The target was the BTB domain of the speckle-type POZ protein homolog from Caenorhabditis elegans.

Its sequence was: SDFTLVCKSDLGSPTQTFHIHKAILAARSRVFSAMFEHHMQESDTNMTTVDDIEPEVMRELLVYMYTGQTKYIE

The starting minibinder, 81 residues long, was: NLLIKKLKILKKKILKIVEELKELIKDEEIKKKLDEVAEEVSKEFEKAKNSDDEKEVKRIARDMLIDLVMGKIFLKMLEQN

Co-folded model of the target and the binder:
């Protein structure tokens, strides 16, 4: 993996850390594709922390991005 | 129906995040690409409103959720810099 996403819960669940691949995110997200190409020239950061998305929701979304499977996303 | 109402909310949130990202970015090429994303989101919302295919509407919903989440991630990254 080449990108780390730290996801904090607002509801008291444990923080989860996801080790993911920029190429997969860029292939599955038009926002990520637009931002990533140019953001790398302005920032060396390969990790970020988010706190307004629950870790289990993030996990299911990432599974969908990697697999195309939609069984567990609302 | 309830799914379409949720999609309308998602569309509005995505468009707002696109504008917030554009406020923080100086690169005009990125701004143009973000505008294209906003246009595609709006077009896909209209497609979902007119669709009889529940599987298609759910796929659009998941794509829009990805857009929203990724937008939030980049907004946080830019605010940290």

Nothing here was measured experimentally; the structures and binding effects alike were computational predictions.

The first design carried I66V, and its interaction with the target was predicted to be essentially unaffected. On the binder's third helix, I66 lay against the target's S29, L61, Y64 and M65, and valine, one carbon smaller, reached them all. Binder D63 gained a hydrogen bond to target Y64, but the starting sequence remained the incumbent.

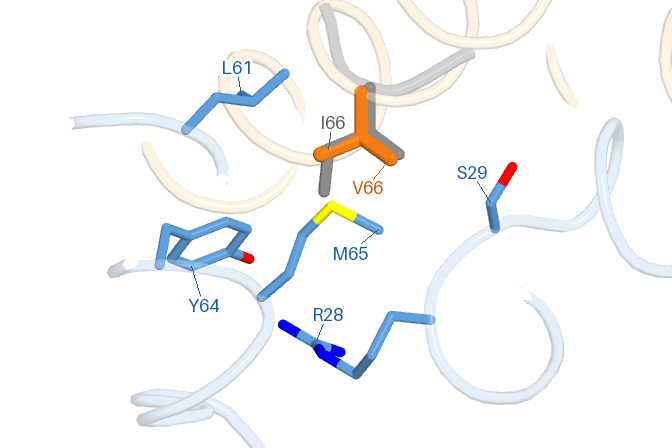
I66V is shown with the old side chain in gray, the new one in orange, and target residues including S29, L61, Y64 and M65 in blue. In every panel, a dashed line is a polar contact in that particular model; the discussion ignores those that don't recur across predictions.

The binder with I30T was expected to bind more avidly than the incumbent. In the second helix, isoleucine had rested on the target's H38, whereas threonine met its M35. Binder I25 left that methionine, while binder F74 and M77 picked up target M40, and binder E40 settled against target R30. The benefit may therefore have come from a wider adjustment around the smaller, more polar side chain. I30T was carried forward.

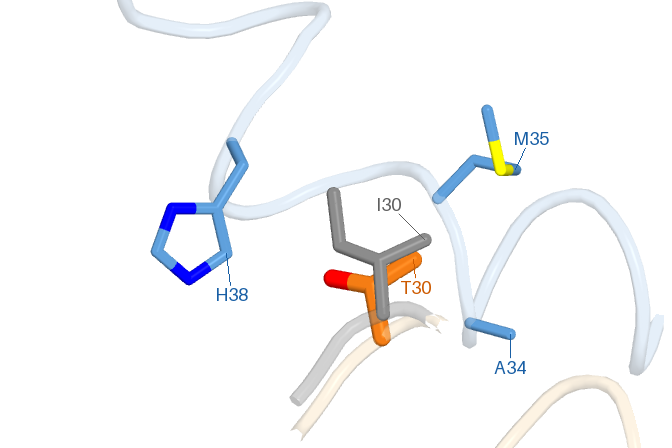
I30T is shown beside the target's A34, M35 and H38.

With that new incumbent as the baseline, I66F sharply lowered predicted affinity. Phenylalanine kept the target's S29 and M65 and reached R28, but gave up L61 and Y64. Binder M70 also shifted from target M65 to F32. Since valine had been tolerated, the likely lesson was that this hydrophobic site suited a compact aliphatic group and could not seat a rigid ring.

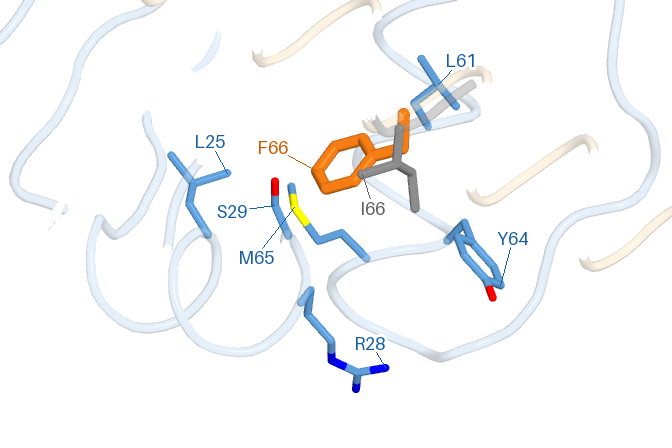
I66F is shown among the target's R28, S29, L61, Y64 and M65.

In the I73F design, modelled recognition of the target was poorer than in the incumbent. The binder's I73, farther along the third helix, had touched the target's L5, V50 and M58. The ring lay instead against target F3, F32, M40, T45 and T48, while binder V69 lost target L61 and binder K72 lost target I53. Its new neighbours apparently did not make up for the disturbed packing.

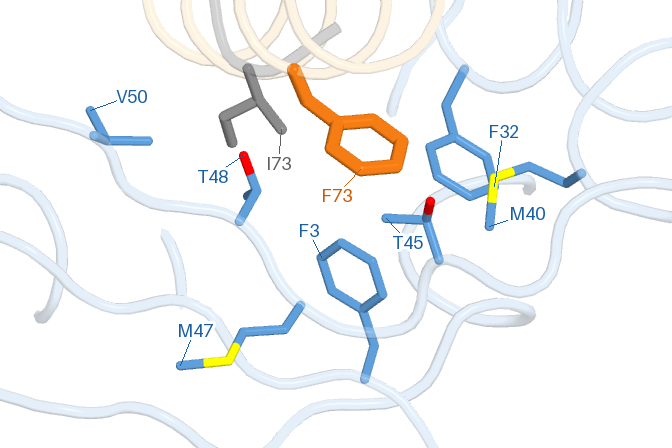
I73F is shown with the target's F3, F32, M40, T45, T48 and V50.

The computed binding outcome for I73L, compared with the incumbent, was a wash. Leucine has the same size as isoleucine but branches farther from the backbone, and it exchanged the target's L5, V50 and M58 for T48. The contacts did not explain why that cost so little. Isoleucine stayed.

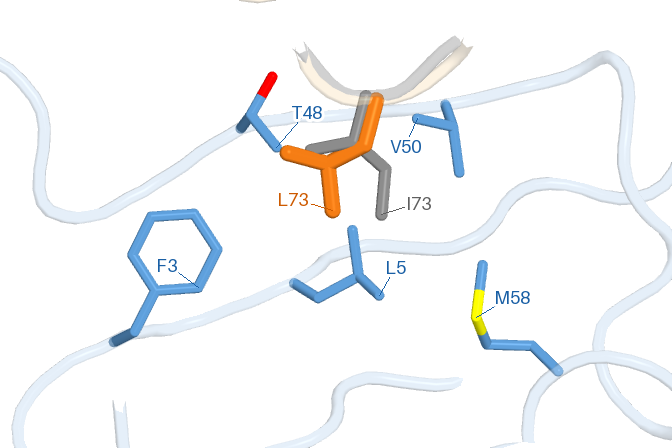
I73L is shown near the target's L5, T48, V50 and M58.

Under the F74M replacement, interaction with the target was predicted to be favoured. At this third-helix position, both side chains nestled against the target's F32, M35 and M40. The differences lay nearby: binder L78 reached target M35, binder Q80 reached target T48, and binder M70 traded target V31 for L25. A flexible methionine plausibly filled the same oily patch while letting the helix settle, and it joined I30T in the incumbent.

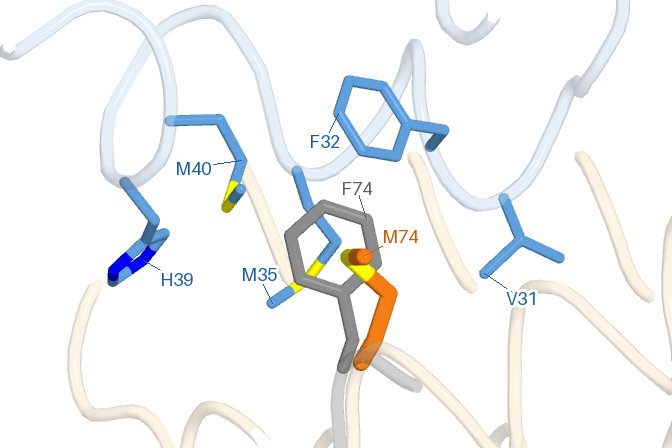
F74M is shown against the target's F32, M35 and M40.

The binder with V37T was expected to bind less avidly than the incumbent. Valine, in the second helix, leaned on the target's R30, and so did threonine, so the contacts offered no explanation. The two have nearly the same shape, and one possibility was that a hydroxyl was costly to shield from water where a methyl group had been comfortable.

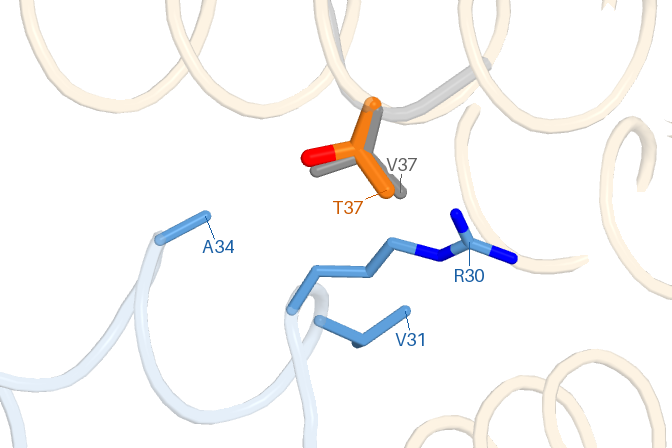
V37T is shown alongside the target's R30, V31 and A34.

Relative to the incumbent, V69L lowered computed affinity. Valine on the third helix fitted among the target's I53, M58 and L61. Leucine lost M58, and binder I66 and I73 came away from target L61 and M58, respectively. A longer side chain thus made a less complete interface, perhaps by propping the helix away from the surface.

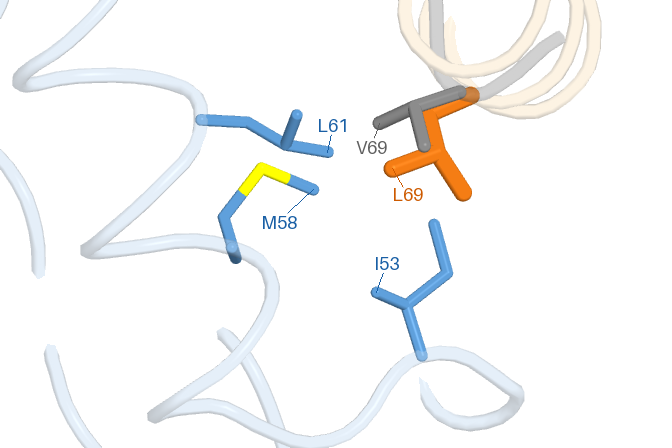
V69L is shown among the target's I53, M58 and L61.

In the K33N design, predicted recognition was about equal to that of the incumbent. The second-helix lysine had lain across the target's A34 and formed a salt bridge with its E37. Asparagine gave up the bridge, but stayed on A34 and hydrogen-bonded to its backbone. One polar interaction may have compensated for the other, and lysine was retained.

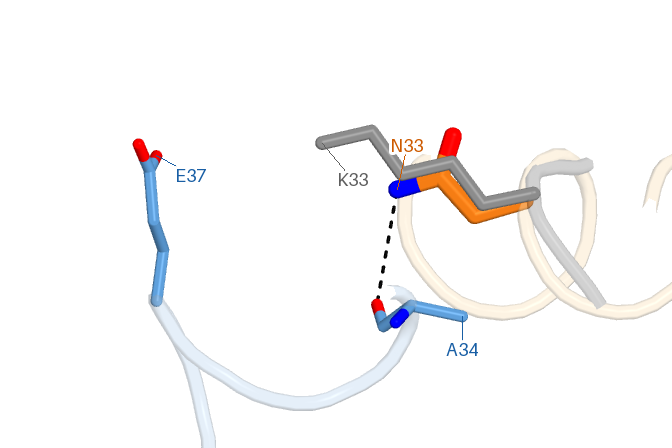
K33N is shown next to the target's A34 and E37.

For R62M, the modelled binding outcome against the incumbent was a gain. Arginine, early in the third helix, had contacted the target's Y64 and T70, with a hydrogen bond to the tyrosine. Methionine lost that bond, kept both neighbours and added the target's own I73. A nonpolar chain seemed to suit this largely hydrophobic patch, even though binder K76 lost its salt bridge to target D51. The replacement was kept.

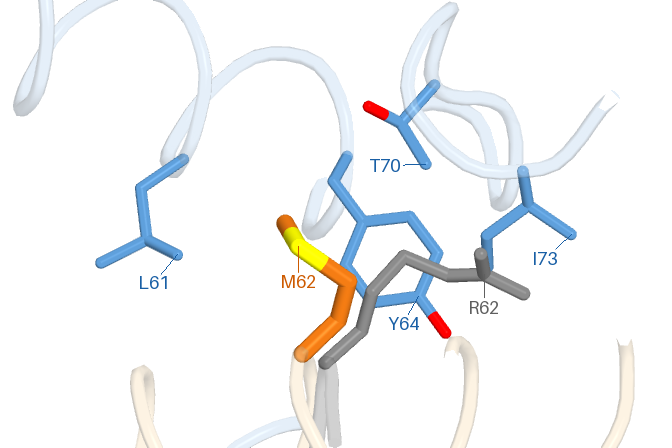
R62M is shown with the target's L61, Y64, T70 and I73.

With L21Q, the interaction was predicted to be disfavoured. Leucine, in the first helix, only grazed the target's V31 and M35, and glutamine retained just the brush with V31. Binder E29 lost both a hydrogen bond to target H38 and an unfavourable approach to target E37. These mixed changes explained little, although leucine may have helped hold the binder's helices together.

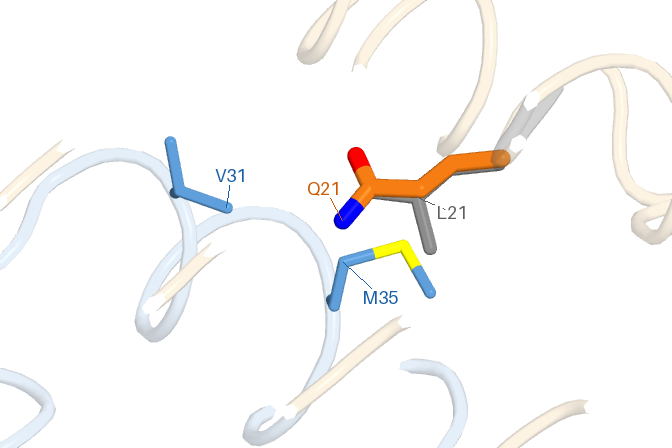
L21Q is shown near the target's V31 and M35.

The binder with D27A was expected to bind about as avidly as the incumbent. This residue sat in the loop between the first two helices, touching the target's H38 as either aspartate or alanine. Binder T30 lost its contact with target H39, but neither that contact nor the carboxylate appeared essential. The incumbent stood.

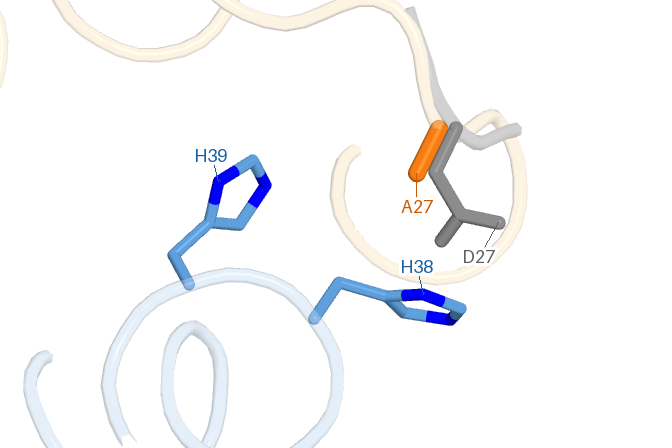
D27A is shown beside the target's H38 and H39.

Against the same baseline, D67Y greatly lowered predicted affinity. From the third helix, aspartate had held the target's R30 through both a salt bridge and a hydrogen bond to its backbone. Tyrosine found no stable partner, and the bridge between binder K33 and target E37 disappeared too. Despite new contacts elsewhere, a bulky neutral ring apparently could not stand in for a short acid matched to an arginine.

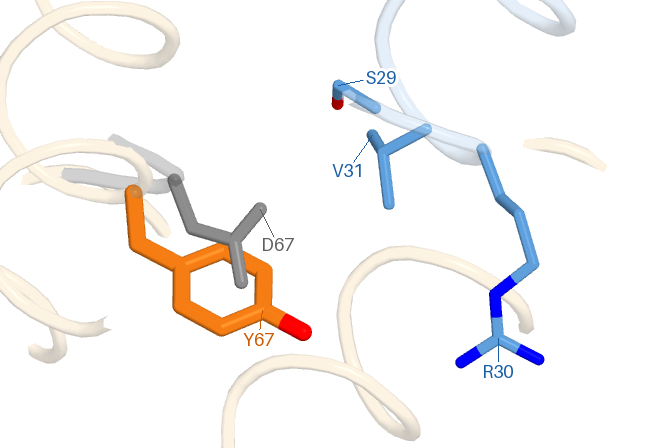
D67Y is shown with the target's S29, R30 and V31.

In the I73V design, computed recognition improved over the incumbent. By then, the binder's I73 rested only on the target's L5, whereas valine engaged both L5 and V50. Binder Q80 gained a hydrogen bond to the backbone of target T49, though binder K72 lost a bridge to target D52 and binder M77 left target F3. Taken with phenylalanine and leucine in an earlier background, this suggested that a smaller hydrophobic group fitted best. Valine entered the incumbent.

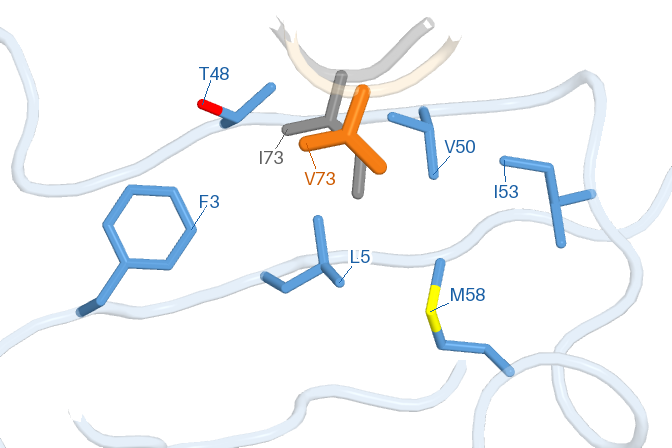
I73V is shown among the target's F3, L5, T48, V50 and M58.

The predicted result for M70L, set against that incumbent, was a draw. In the middle of the third helix, leucine preserved methionine's contacts with the target's L25, S29 and F32 and added M65. Binder D67 engaged target R30 more fully, while target M35 gained binder L34 but lost binder L21 and L78. These changes may have cancelled out, and methionine stayed.

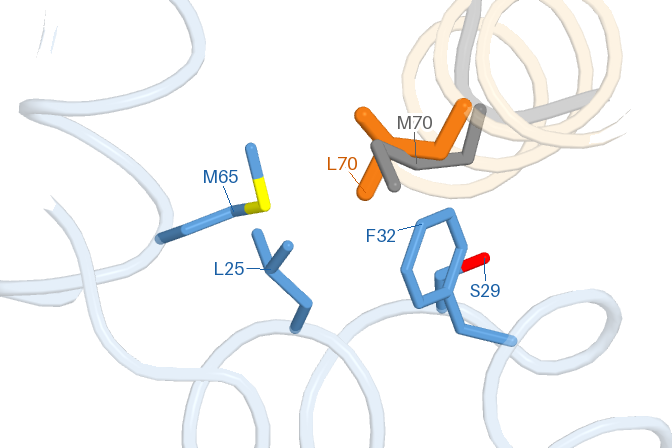
M70L is shown against the target's L25, S29, F32 and M65.

When I66V came up again in the updated background, the modelled interaction was essentially unaffected. Valine matched isoleucine's contacts with the target's S29, Y64 and M65. Binder R59 and D63 gained hydrogen bonds to target Y64, and R59 also reached the backbone of target G68. Added hydrogen bonds evidently did not guarantee a benefit, and the replacement was not adopted.

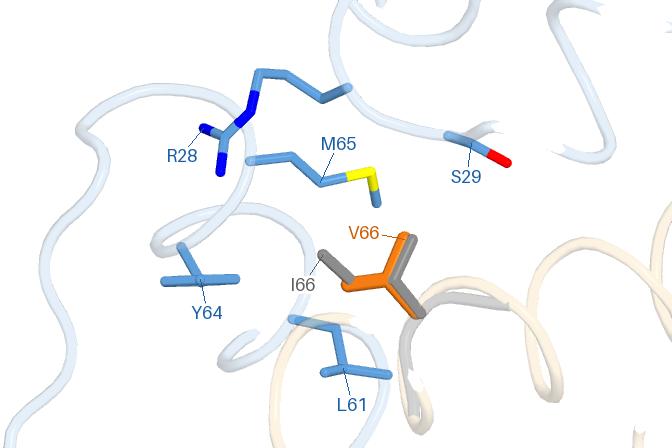
I66V is shown with the target's S29, L61, Y64 and M65.

The binder with E29K was expected to hold the target about as avidly as the incumbent. Glutamate, near the start of the second helix, had sat close to the target's similarly charged E37 while hydrogen-bonding to its H38. Lysine turned the repulsion into a salt bridge, but lost the hydrogen bond, and binder T30 slipped off target H39. The trade seemed even, and glutamate remained.

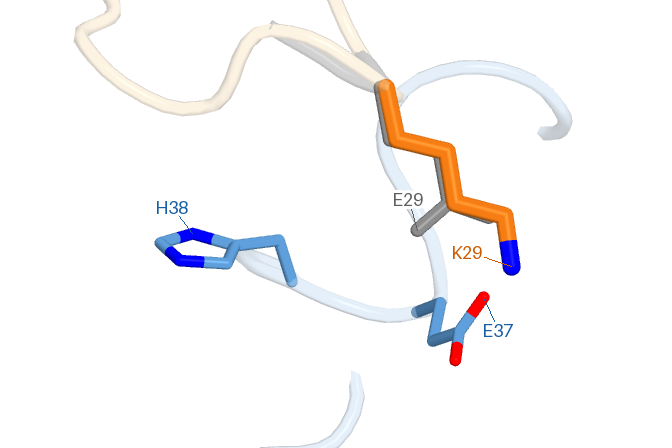
E29K is shown next to the target's E37 and H38.

The best design overall carried I30T/R62M/I73V/F74M. It was predicted to bind far better than the starting minibinder, and its interface was modelled with confidence.

Its sequence was: NLLIKKLKILKKKILKIVEELKELIKDEETKKKLDEVAEEVSKEFEKAKNSDDEKEVKRIAMDMLIDLVMGKVMLKMLEQN

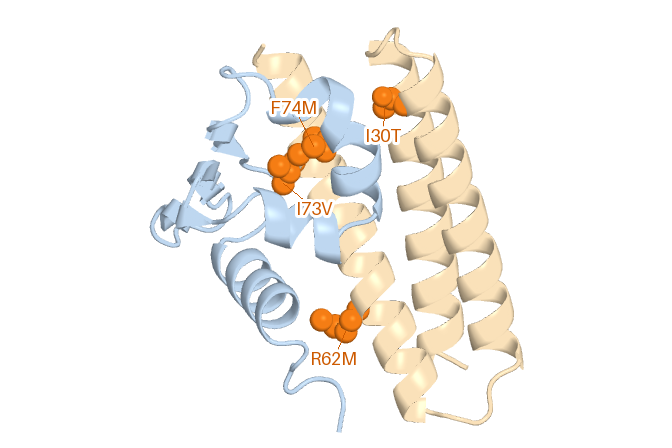
The whole final complex is shown with the target in pale blue, the binder in pale orange, and the side chains that differ from the start as orange spheres.

So what did this target want from a binder? The predictions favoured a hydrophobic face on the third helix, with side chains of closely matched size. On the binder, that meant isoleucine or valine at 66 against target Y64 and M65, valine at 69 against target I53, M58 and L61, and valine at 73 against target L5 and V50. Flexible methionine was preferred at binder position 62, beside target Y64, T70 and I73, and at 74, beside target F32, M35 and M40. Either methionine or leucine served at binder position 70.

Around that face, the favoured designs kept binder D67 paired with target R30, accompanied by the binder's acidic E40 and E44. They also had threonine at binder position 30 and nonpolar residues at 21 and 37, while the charges at 27, 29 and 33 were individually negotiable. The predictions argued against phenylalanine at binder positions 66 and 73, the longer leucine at 69, polar replacements at 21 and 37, and exchanging the acid at 67 for a bulky ring, with the heaviest penalties falling on the aromatics at 66 and 67.